# Reviewing a nanobody against a Sulfurovum OB domain

The chemical problem at this site is its mixed surface. Across a few strands and loops, lysines, arginines and glutamates lie beside nonpolar side chains and exposed backbone, so a binder must accommodate charge, shape and hydrogen bonding together. The target is a transport-associated OB type 1 domain-containing protein from Sulfurovum, possibly a single domain of it, and the binder is a 115-residue nanobody. All structures here are modeled, and every effect on binding is a prediction, not a measurement.

Target sequence: MSRIIATIKKIESIDSLNVVTFVANGSRLTMVSLELGEDISLGRSVTLSCKPTSVALAKPEILQDDMQMLLSYANQITVTITSIDKGRLLSSVLLRFGDATLEALIITASLERMGFEAGDTAVALIKVSDLSILEVLDA

Starting nanobody: QVQLVESGGGLVQAGGSLRLSCAASGFTSPIYGYAWYRQAPGKEREWVAAIDSNSGSTKYADSVKGRFTISRDNAKNTVYLQMNSLKPEDTAVYYCYVTSENEYWGQGTQVTVSA

Predicted complex (target, then binder):
């Protein structure tokens, strides 16, 4: 599980549906949840998590012009690839996002087609339902 | 351009009250909400209270519940923190925080509570 420290920026709720916006490492992140703890409020810091299978990667060219607007992913964050552990069918890609480390599990054939190497810039794509609040941080 | 102007800090004896104000100006985007933080010497900054602009919902840190009240004046774009039953452990620099398209911090106002 990848972990990201974030600050709650905005909460929008209708009935049990909650759309929460965060700031983490200068980027905006969005989560949807049907349940929020009683201590979730504007300005509080939290630990966010996501599964490695929930992290997709795009080439940094997607940052040009309006290409990011063509995707429904609300979470499109710039990352640096720190290492690649290639398996026969699946590869583990470690990513740096500010002070956070993320992991992406990518089909090896896709990784080879994309030509990623350690040190490369990439864009991580994460669906709003694939982020979770693990805990509220004291102070 | 955005400006946050804090006021209302000072020196007060334990059991006393203070009212902090933070006037926000220059916003061209909607304000999502306000919060107050505080930082005591040698400690990390601590979230104290928040108010949501849309719903008006308020939340408080456990250490201040029942003693502090956050409120806002929509006509003045001003957030307030009414601090009652002050204790020496409330001594800190208090910061206004506004979240909108971007996040903004005030310069801070000193609150000192003497025994």
């Amino acid at each position: 599980m990848s972990r990201i420290i974030a600050t709650i920026k905005k909460i929008e709720s209708i009935d049990s549906l909650n759309v929460v916006t965060f700031v983490a490492n200068g980027s905006r992140l969005t989560m949807v949840s049907l349940e929020l703890g009683e201590d979730i409020s504007l300005g509080r810091s939290v630990t966010l998590s996501c599964k490695p299978t929930s992290v997709a990667l795009a080439k940094p060219e997607i940052l040009q012009d309006d290409m990011q607007m063509l995707l429904s992913y609300a979470n499109q964050i710039t990352v640096t690839i720190t290492s690649i552990d290639k398996g026969r069918l699946l590869s583990s890609v470690l990513l740096r996002f500010g002070d956070a480390t993320l992991e992406a599990l990518i089909i090896t054939a896709s990784l080879e087609r994309m030509g990623f190497e350690a040190g490369d810039t990439a864009v991580a794509l994460i669906k709003v339902s694939d982020l979770s609040i693990l805990e509220v941080l004291d102070a | 351009q955005v400006q946050l102007v804090e006021s209302g800090g000072g020196l007060v004896q334990a059991g006393g009250s203070l009212r902090l104000s933070c006037a926000a100006s220059g916003f061209t985007s909607p304000i999502y909400g306000y919060a107050w933080y505080r930082q005591a010497p040698g400690k990390e900054r601590e979230w104290v209270a928040a108010i949501d602009s849309n719903s008006g919902s308020t939340k408080y840190a456990d250490s201040v519940k029942g003693r502090f009240t956050i409120s806002r004046d929509n006509a003045k774009n001003t957030v307030y923190l009414q601090m009652n039953s002050l204790k020496p452990e409330d001594t800190a620099v208090y910061y206004c925080y506004v979240t909108s398209e971007n996040e903004y911090w005030g310069q801070g106002t000193q609150v000192t509570v003497s025994a």

Numbering is sequential along each chain, not by an antibody scheme. Initially, the binder's CDR3 and Tyr32 gather around target Lys9, while CDR2 and framework residues Tyr37 and Trp47 meet the target between Glu38 and Arg44. Each step modifies the baseline, meaning the best design so far.

## Step 1: tyrosine 32 to glutamate, isoleucine 51 to tryptophan

With tyrosine 32 changed to glutamate and isoleucine 51 to tryptophan, the binder is predicted to hold the target about as before. In CDR1, Tyr32 rests against target Lys9 and Lys10, whereas Glu32 forms a salt bridge with Lys10. In CDR2, either residue at 51 only grazes target Leu42. Other contacts appear, but the binder loses hydrogen bonds to target Lys9 and Glu38, so gains and losses may cancel. Neither change is kept.

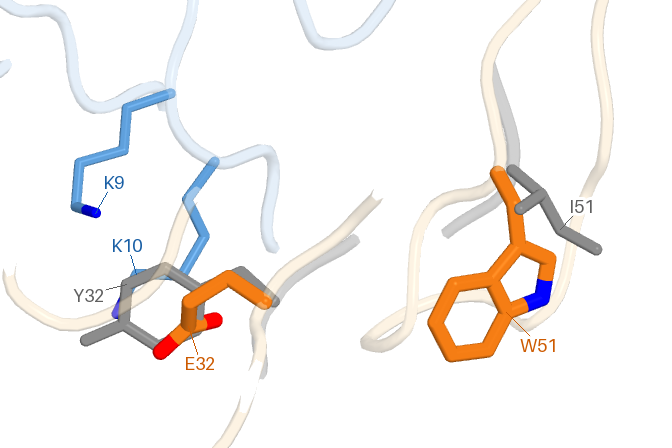
Tyrosine 32 to glutamate and isoleucine 51 to tryptophan, with old side chains gray, new ones orange, and target Lys9 and Lys10 blue. Dashes in these pictures mark polar contacts in a single prediction; the text counts only contacts that most of the models share.

## Step 2: alanine 35 to threonine

For alanine 35 to threonine, the model expects binding to rise. Ala35 in CDR1 hardly reaches target Leu42. Thr35 hydrogen bonds to that residue's backbone and sits against target Gly43, while binder Tyr97 gains contact with target Thr7. Threonine's hydroxyl and methyl seem well suited to a spot where glycine leaves the main chain accessible. This becomes the baseline.

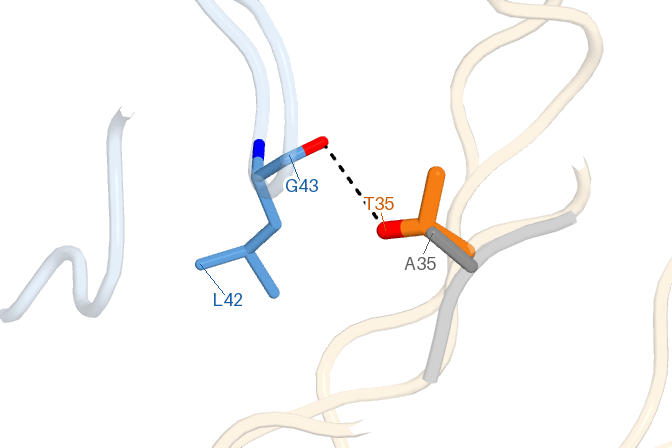
Alanine 35 to threonine, with target Leu42 and Gly43.

## Step 3: isoleucine 51 to glutamate, aspartate 52 to asparagine

Changing isoleucine 51 to glutamate and aspartate 52 to asparagine earns a strongly favorable computed verdict. Position 51 goes from brushing target Leu42 to having no stable contact. Asn52 lies against Leu42 as Asp52 does, and adds a hydrogen bond to the backbone of target Ile11, although binder Tyr97 loses its contact with target Thr7. An amide can donate a hydrogen bond where a carboxylate cannot, a plausible explanation, but neither change is tested alone. Both are carried forward.

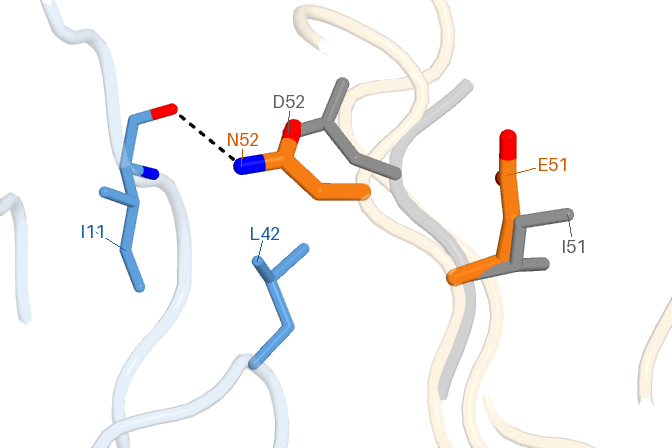
Aspartate 52 to asparagine and isoleucine 51 to glutamate, with target Ile11 and Leu42.

## Step 4: tyrosine 32 to histidine

Following tyrosine 32 to histidine, the target is expected to be bound about as well as by the baseline. Both rings lie against target Lys9 and Lys10, which suggests that a smaller ring can do the same job. Tyr32 stays.

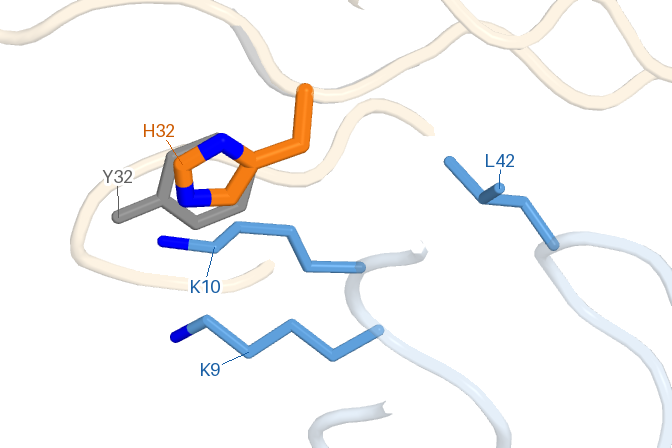
Tyrosine 32 to histidine, with target Lys9, Lys10 and Leu42.

## Step 5: glycine 33 to phenylalanine

Predicted binding strength for glycine 33 to phenylalanine is far below the baseline's. Gly33 in CDR1 only skims target Leu42, and the variant cannot be placed reliably on the target. There may be no room for a ring here, or the loop may depend on glycine's flexibility. The change is dropped.

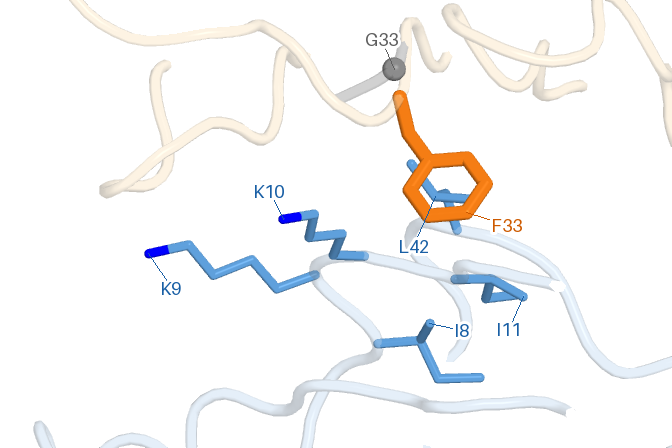
Glycine 33 to phenylalanine, overlaid on the earlier design's pose, with target Ile8 through Ile11 and Leu42.

## Step 6: alanine 50 to phenylalanine

With alanine 50 changed to phenylalanine, the model suggests the binder should bind much less avidly than the baseline. Ala50 in CDR2 already touches target Leu42, and the variant yields no trustworthy complex. Although phenylalanine suits leucine chemically, it probably overfills the space. Ala50 is retained.

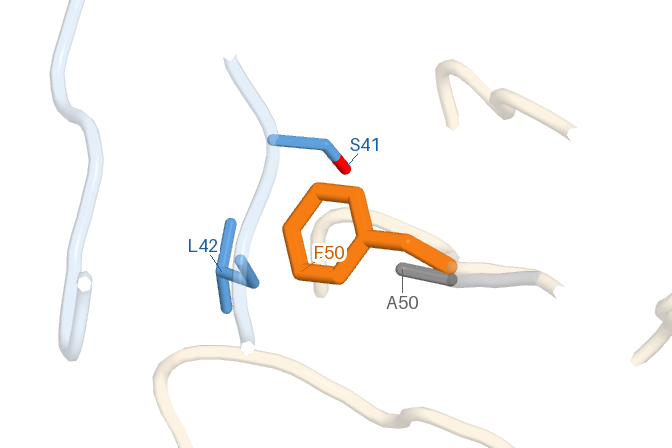
Alanine 50 to phenylalanine, overlaid on the earlier design's pose, with target Ser41 and Leu42.

## Step 7: threonine 35 to alanine, threonine 99 to serine

Once threonine 35 becomes alanine and threonine 99 becomes serine, the binder is predicted to hold the target more loosely. Ala35 gives up the hydrogen bond to target Leu42 and the contact with Gly43. In CDR3, Ser99 preserves the bond to the backbone of target Lys9, but its packing shifts from Lys9 to Leu42. Among other rearrangements, binder Glu103 stops resting against target Lys9 and Val23. This step alone cannot apportion the loss, and both changes are discarded.

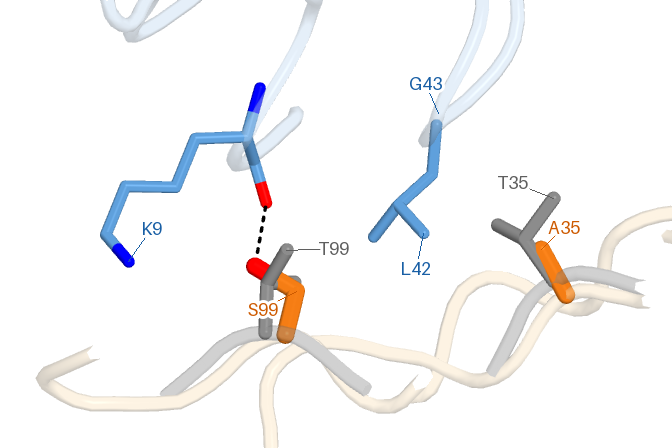
Threonine 99 to serine and threonine 35 to alanine, with target Lys9, Leu42 and Gly43.

## Step 8: tyrosine 32 to isoleucine

For tyrosine 32 to isoleucine, the model expects binding to fall sharply. Tyr32 lies along target Lys9 and Lys10, but with Ile32 no dependable arrangement emerges. Histidine is tolerated here, as is glutamate in a paired change, so a branched, wholly nonpolar side chain may be a poor match for these lysines. The baseline stands.

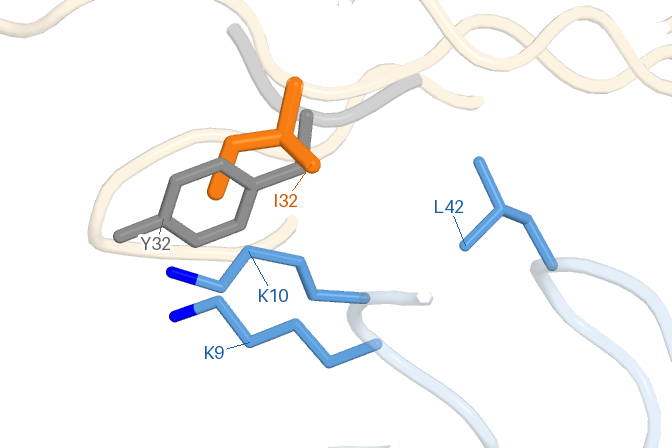
Tyrosine 32 to isoleucine, with target Lys9, Lys10 and Leu42.

## Step 9: threonine 35 to alanine

On its own, threonine 35 to alanine is computed to be detrimental. The hydrogen bond to target Leu42 and the contact with Gly43 disappear again, as does binder Glu103's packing against target Lys9. This supports step 2 and shows that the reversion could account for step 7 without the serine. Thr35 stays.

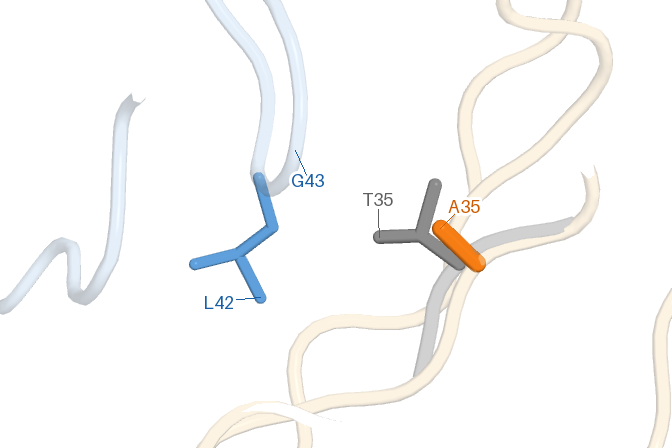
Threonine 35 to alanine, with target Leu42 and Gly43.

## Step 10: alanine 50 to methionine

Following alanine 50 to methionine, the target is expected to be bound far worse than by the baseline. Where Ala50 fits against target Leu42, methionine leaves the model without a credible complex. A flexible chain fares like the rigid ring of step 6, pointing to size as the likely problem. The change is rejected.

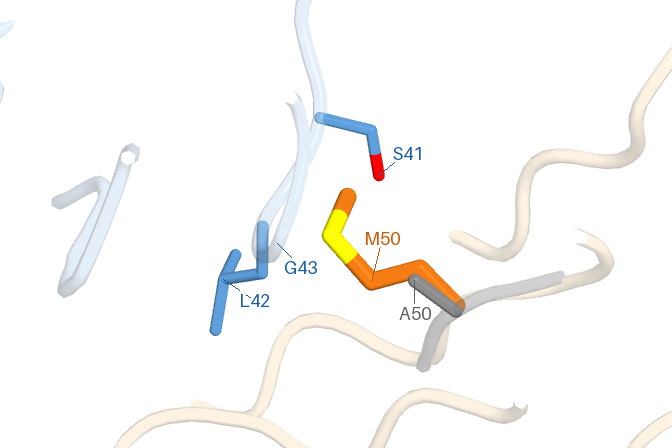
Alanine 50 to methionine, overlaid on the earlier design's pose, with target Ser41, Leu42 and Gly43.

## Step 11: lysine 59 to glycine, threonine 99 to phenylalanine

Modeled binding strength for lysine 59 to glycine with threonine 99 to phenylalanine is much lower than the baseline's. Lys59 in CDR2 hydrogen bonds to the backbone of target Glu38 and Ile40 and leans on Ser41, whereas Gly59 retains only a faint touch on Ser41. Phe99 still meets target Lys9 but has no hydroxyl for its backbone. Binder Thr35 also loses its hold on target Leu42 and Gly43. New hydrogen bonds from binder Asn54 and Tyr97 apparently cannot compensate. Either change could be responsible, and neither is kept.

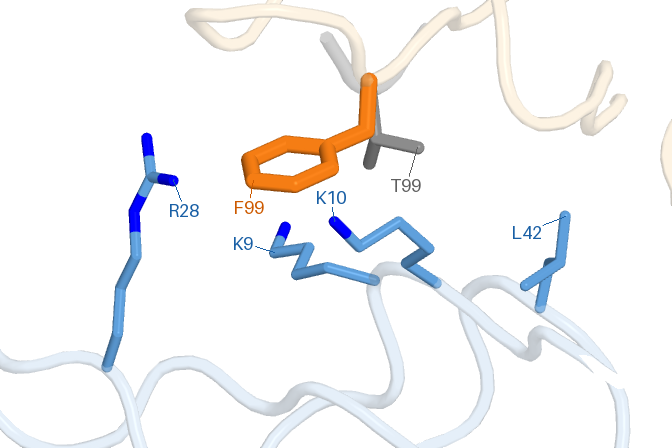
Threonine 99 to phenylalanine, with target Lys9, Lys10, Arg28 and Leu42.

## Step 12: asparagine 102 to isoleucine

The binder with asparagine 102 to isoleucine is predicted to bind less avidly than the baseline. Asn102 in CDR3 is only marginally in contact with target Lys9 and Arg28, and Ile102 with Lys9 alone. Binder Thr35 loses contact with target Gly43, but the local contacts do not explain the decline. Asn102 remains.

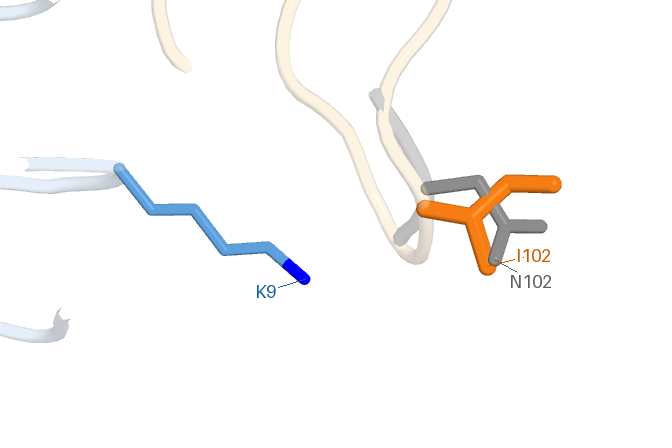
Asparagine 102 to isoleucine, with target Lys9.

## Step 13: tyrosine 97 to tryptophan

Once tyrosine 97 becomes tryptophan, the modeled binder grips the target more tightly. Tyr97 in CDR3 scarcely reaches target Thr7 and Gly43, while Trp97 settles against both. The broader ring probably fills space that tyrosine leaves open beside these small residues. This becomes the baseline.

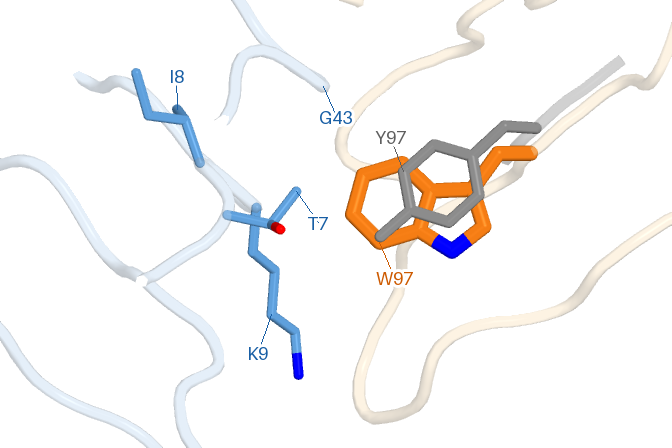
Tyrosine 97 to tryptophan, with target Thr7, Ile8, Lys9 and Gly43.

## Step 14: glutamate 103 to arginine

For glutamate 103 to arginine, the model expects binding to drop steeply. Glu103 in CDR3 forms a salt bridge with target Lys9 and lies against both Lys9 and Val23. The arginine variant finds no convincing placement, plausibly because repulsion replaces the attraction to lysine. Glu103 is retained.

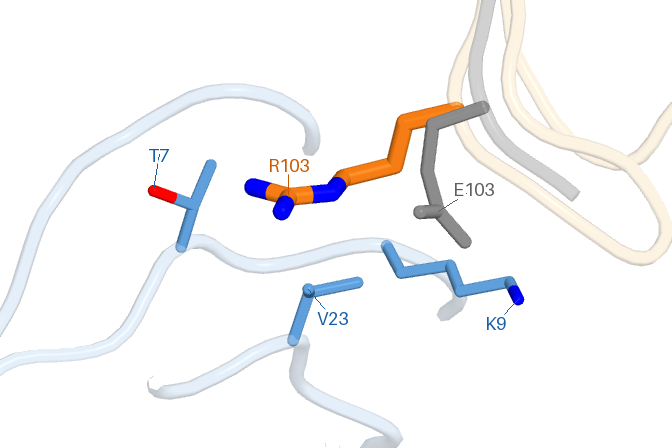
Glutamate 103 to arginine, overlaid on the earlier design's pose, with target Thr7, Lys9 and Val23.

## Step 15: threonine 35 to serine

Threonine 35 to serine is computed to be strongly detrimental. Ser35 keeps the hydrogen bond to target Leu42 but loses the contact with Gly43. Binder Trp97 shifts from target Thr7 toward Leu42, and binder Glu103 parts from target Val23. Threonine's methyl therefore seems to matter, although the contacts do not fully explain why serine costs more than alanine does on an earlier baseline. Thr35 stays.

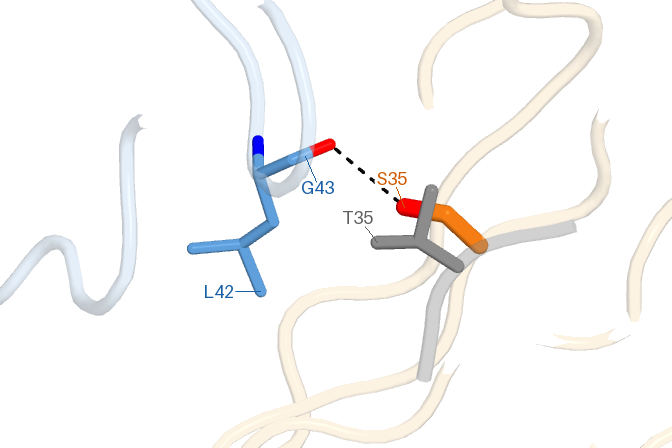
Threonine 35 to serine, with target Leu42 and Gly43.

## Step 16: glutamate 103 to proline

Following glutamate 103 to proline, the target is expected to be bound less well than by the baseline. Pro103 makes no lasting contact, forfeiting the salt bridge to target Lys9 and the packing against Lys9 and Val23. Binder Glu101 also loses its backbone hydrogen bond to target Arg28. Removing the charge appears less costly than reversing it, though proline may also reshape the loop. The change is dropped.

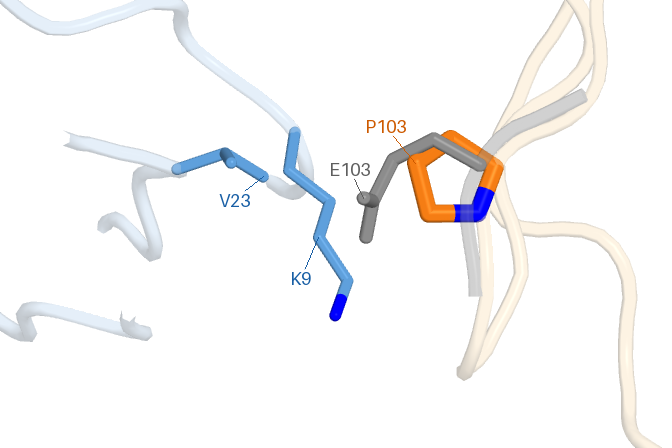
Glutamate 103 to proline, with target Lys9 and Val23.

## Step 17: asparagine 102 to serine

Predicted binding strength for asparagine 102 to serine is roughly level with the baseline's. Both residues merely brush target Lys9. Alongside step 12, this hints that the position prefers a small polar residue to a branched nonpolar one. The baseline is unchanged.

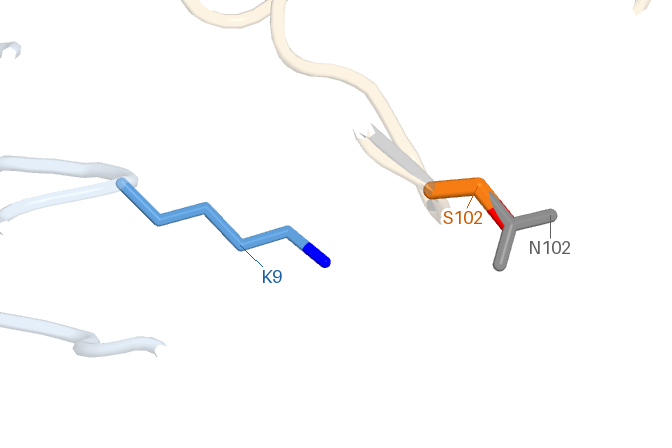
Asparagine 102 to serine, with target Lys9.

## The resulting design

The best design overall comes from step 13 and carries alanine 35 to threonine, isoleucine 51 to glutamate, aspartate 52 to asparagine and tyrosine 97 to tryptophan. It is predicted to bind far better than the starting nanobody, and its interface is modeled with confidence.

Final sequence: QVQLVESGGGLVQAGGSLRLSCAASGFTSPIYGYTWYRQAPGKEREWVAAENSNSGSTKYADSVKGRFTISRDNAKNTVYLQMNSLKPEDTAVYYCWVTSENEYWGQGTQVTVSA

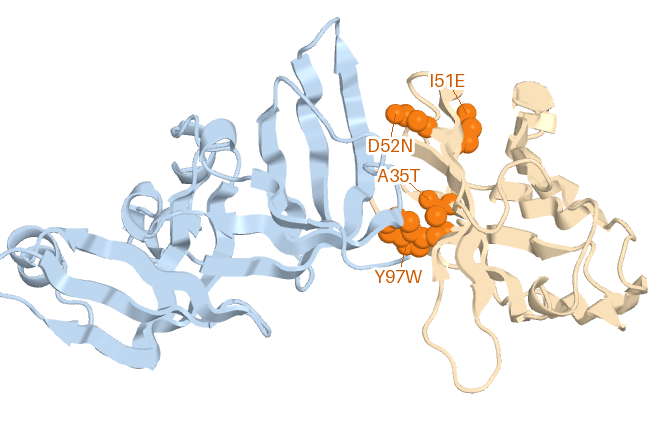
The whole final complex, with the target pale blue, the binder pale orange and side chains that differ from the start as orange spheres.

## What this target wants from a binder

Around target Leu42 and Gly43, the predictions favor backbone hydrogen bonds combined with a close fit. Binder position 35 does best with threonine, which supplies both, and position 97 with a broad tryptophan ring spanning target Thr7 and Gly43. Asn52, which reaches the backbone of target Ile11, is favored together with Glu51. Framework Tyr37 and Trp47 also bond to target backbone, though neither is varied here.

Around target Lys9, the predictions favor an acidic side chain at binder position 103 and tyrosine or histidine at 32, with the backbone of Ser100 and Glu101 adding hydrogen bonds. Thr99 and Lys59 bond to target backbone and are worth preserving, although their individual contributions remain unresolved.

The predictions argue against bulk at binder positions 33 and 50, isoleucine at 32 or 102, arginine or proline at 103, and anything smaller than threonine at 35.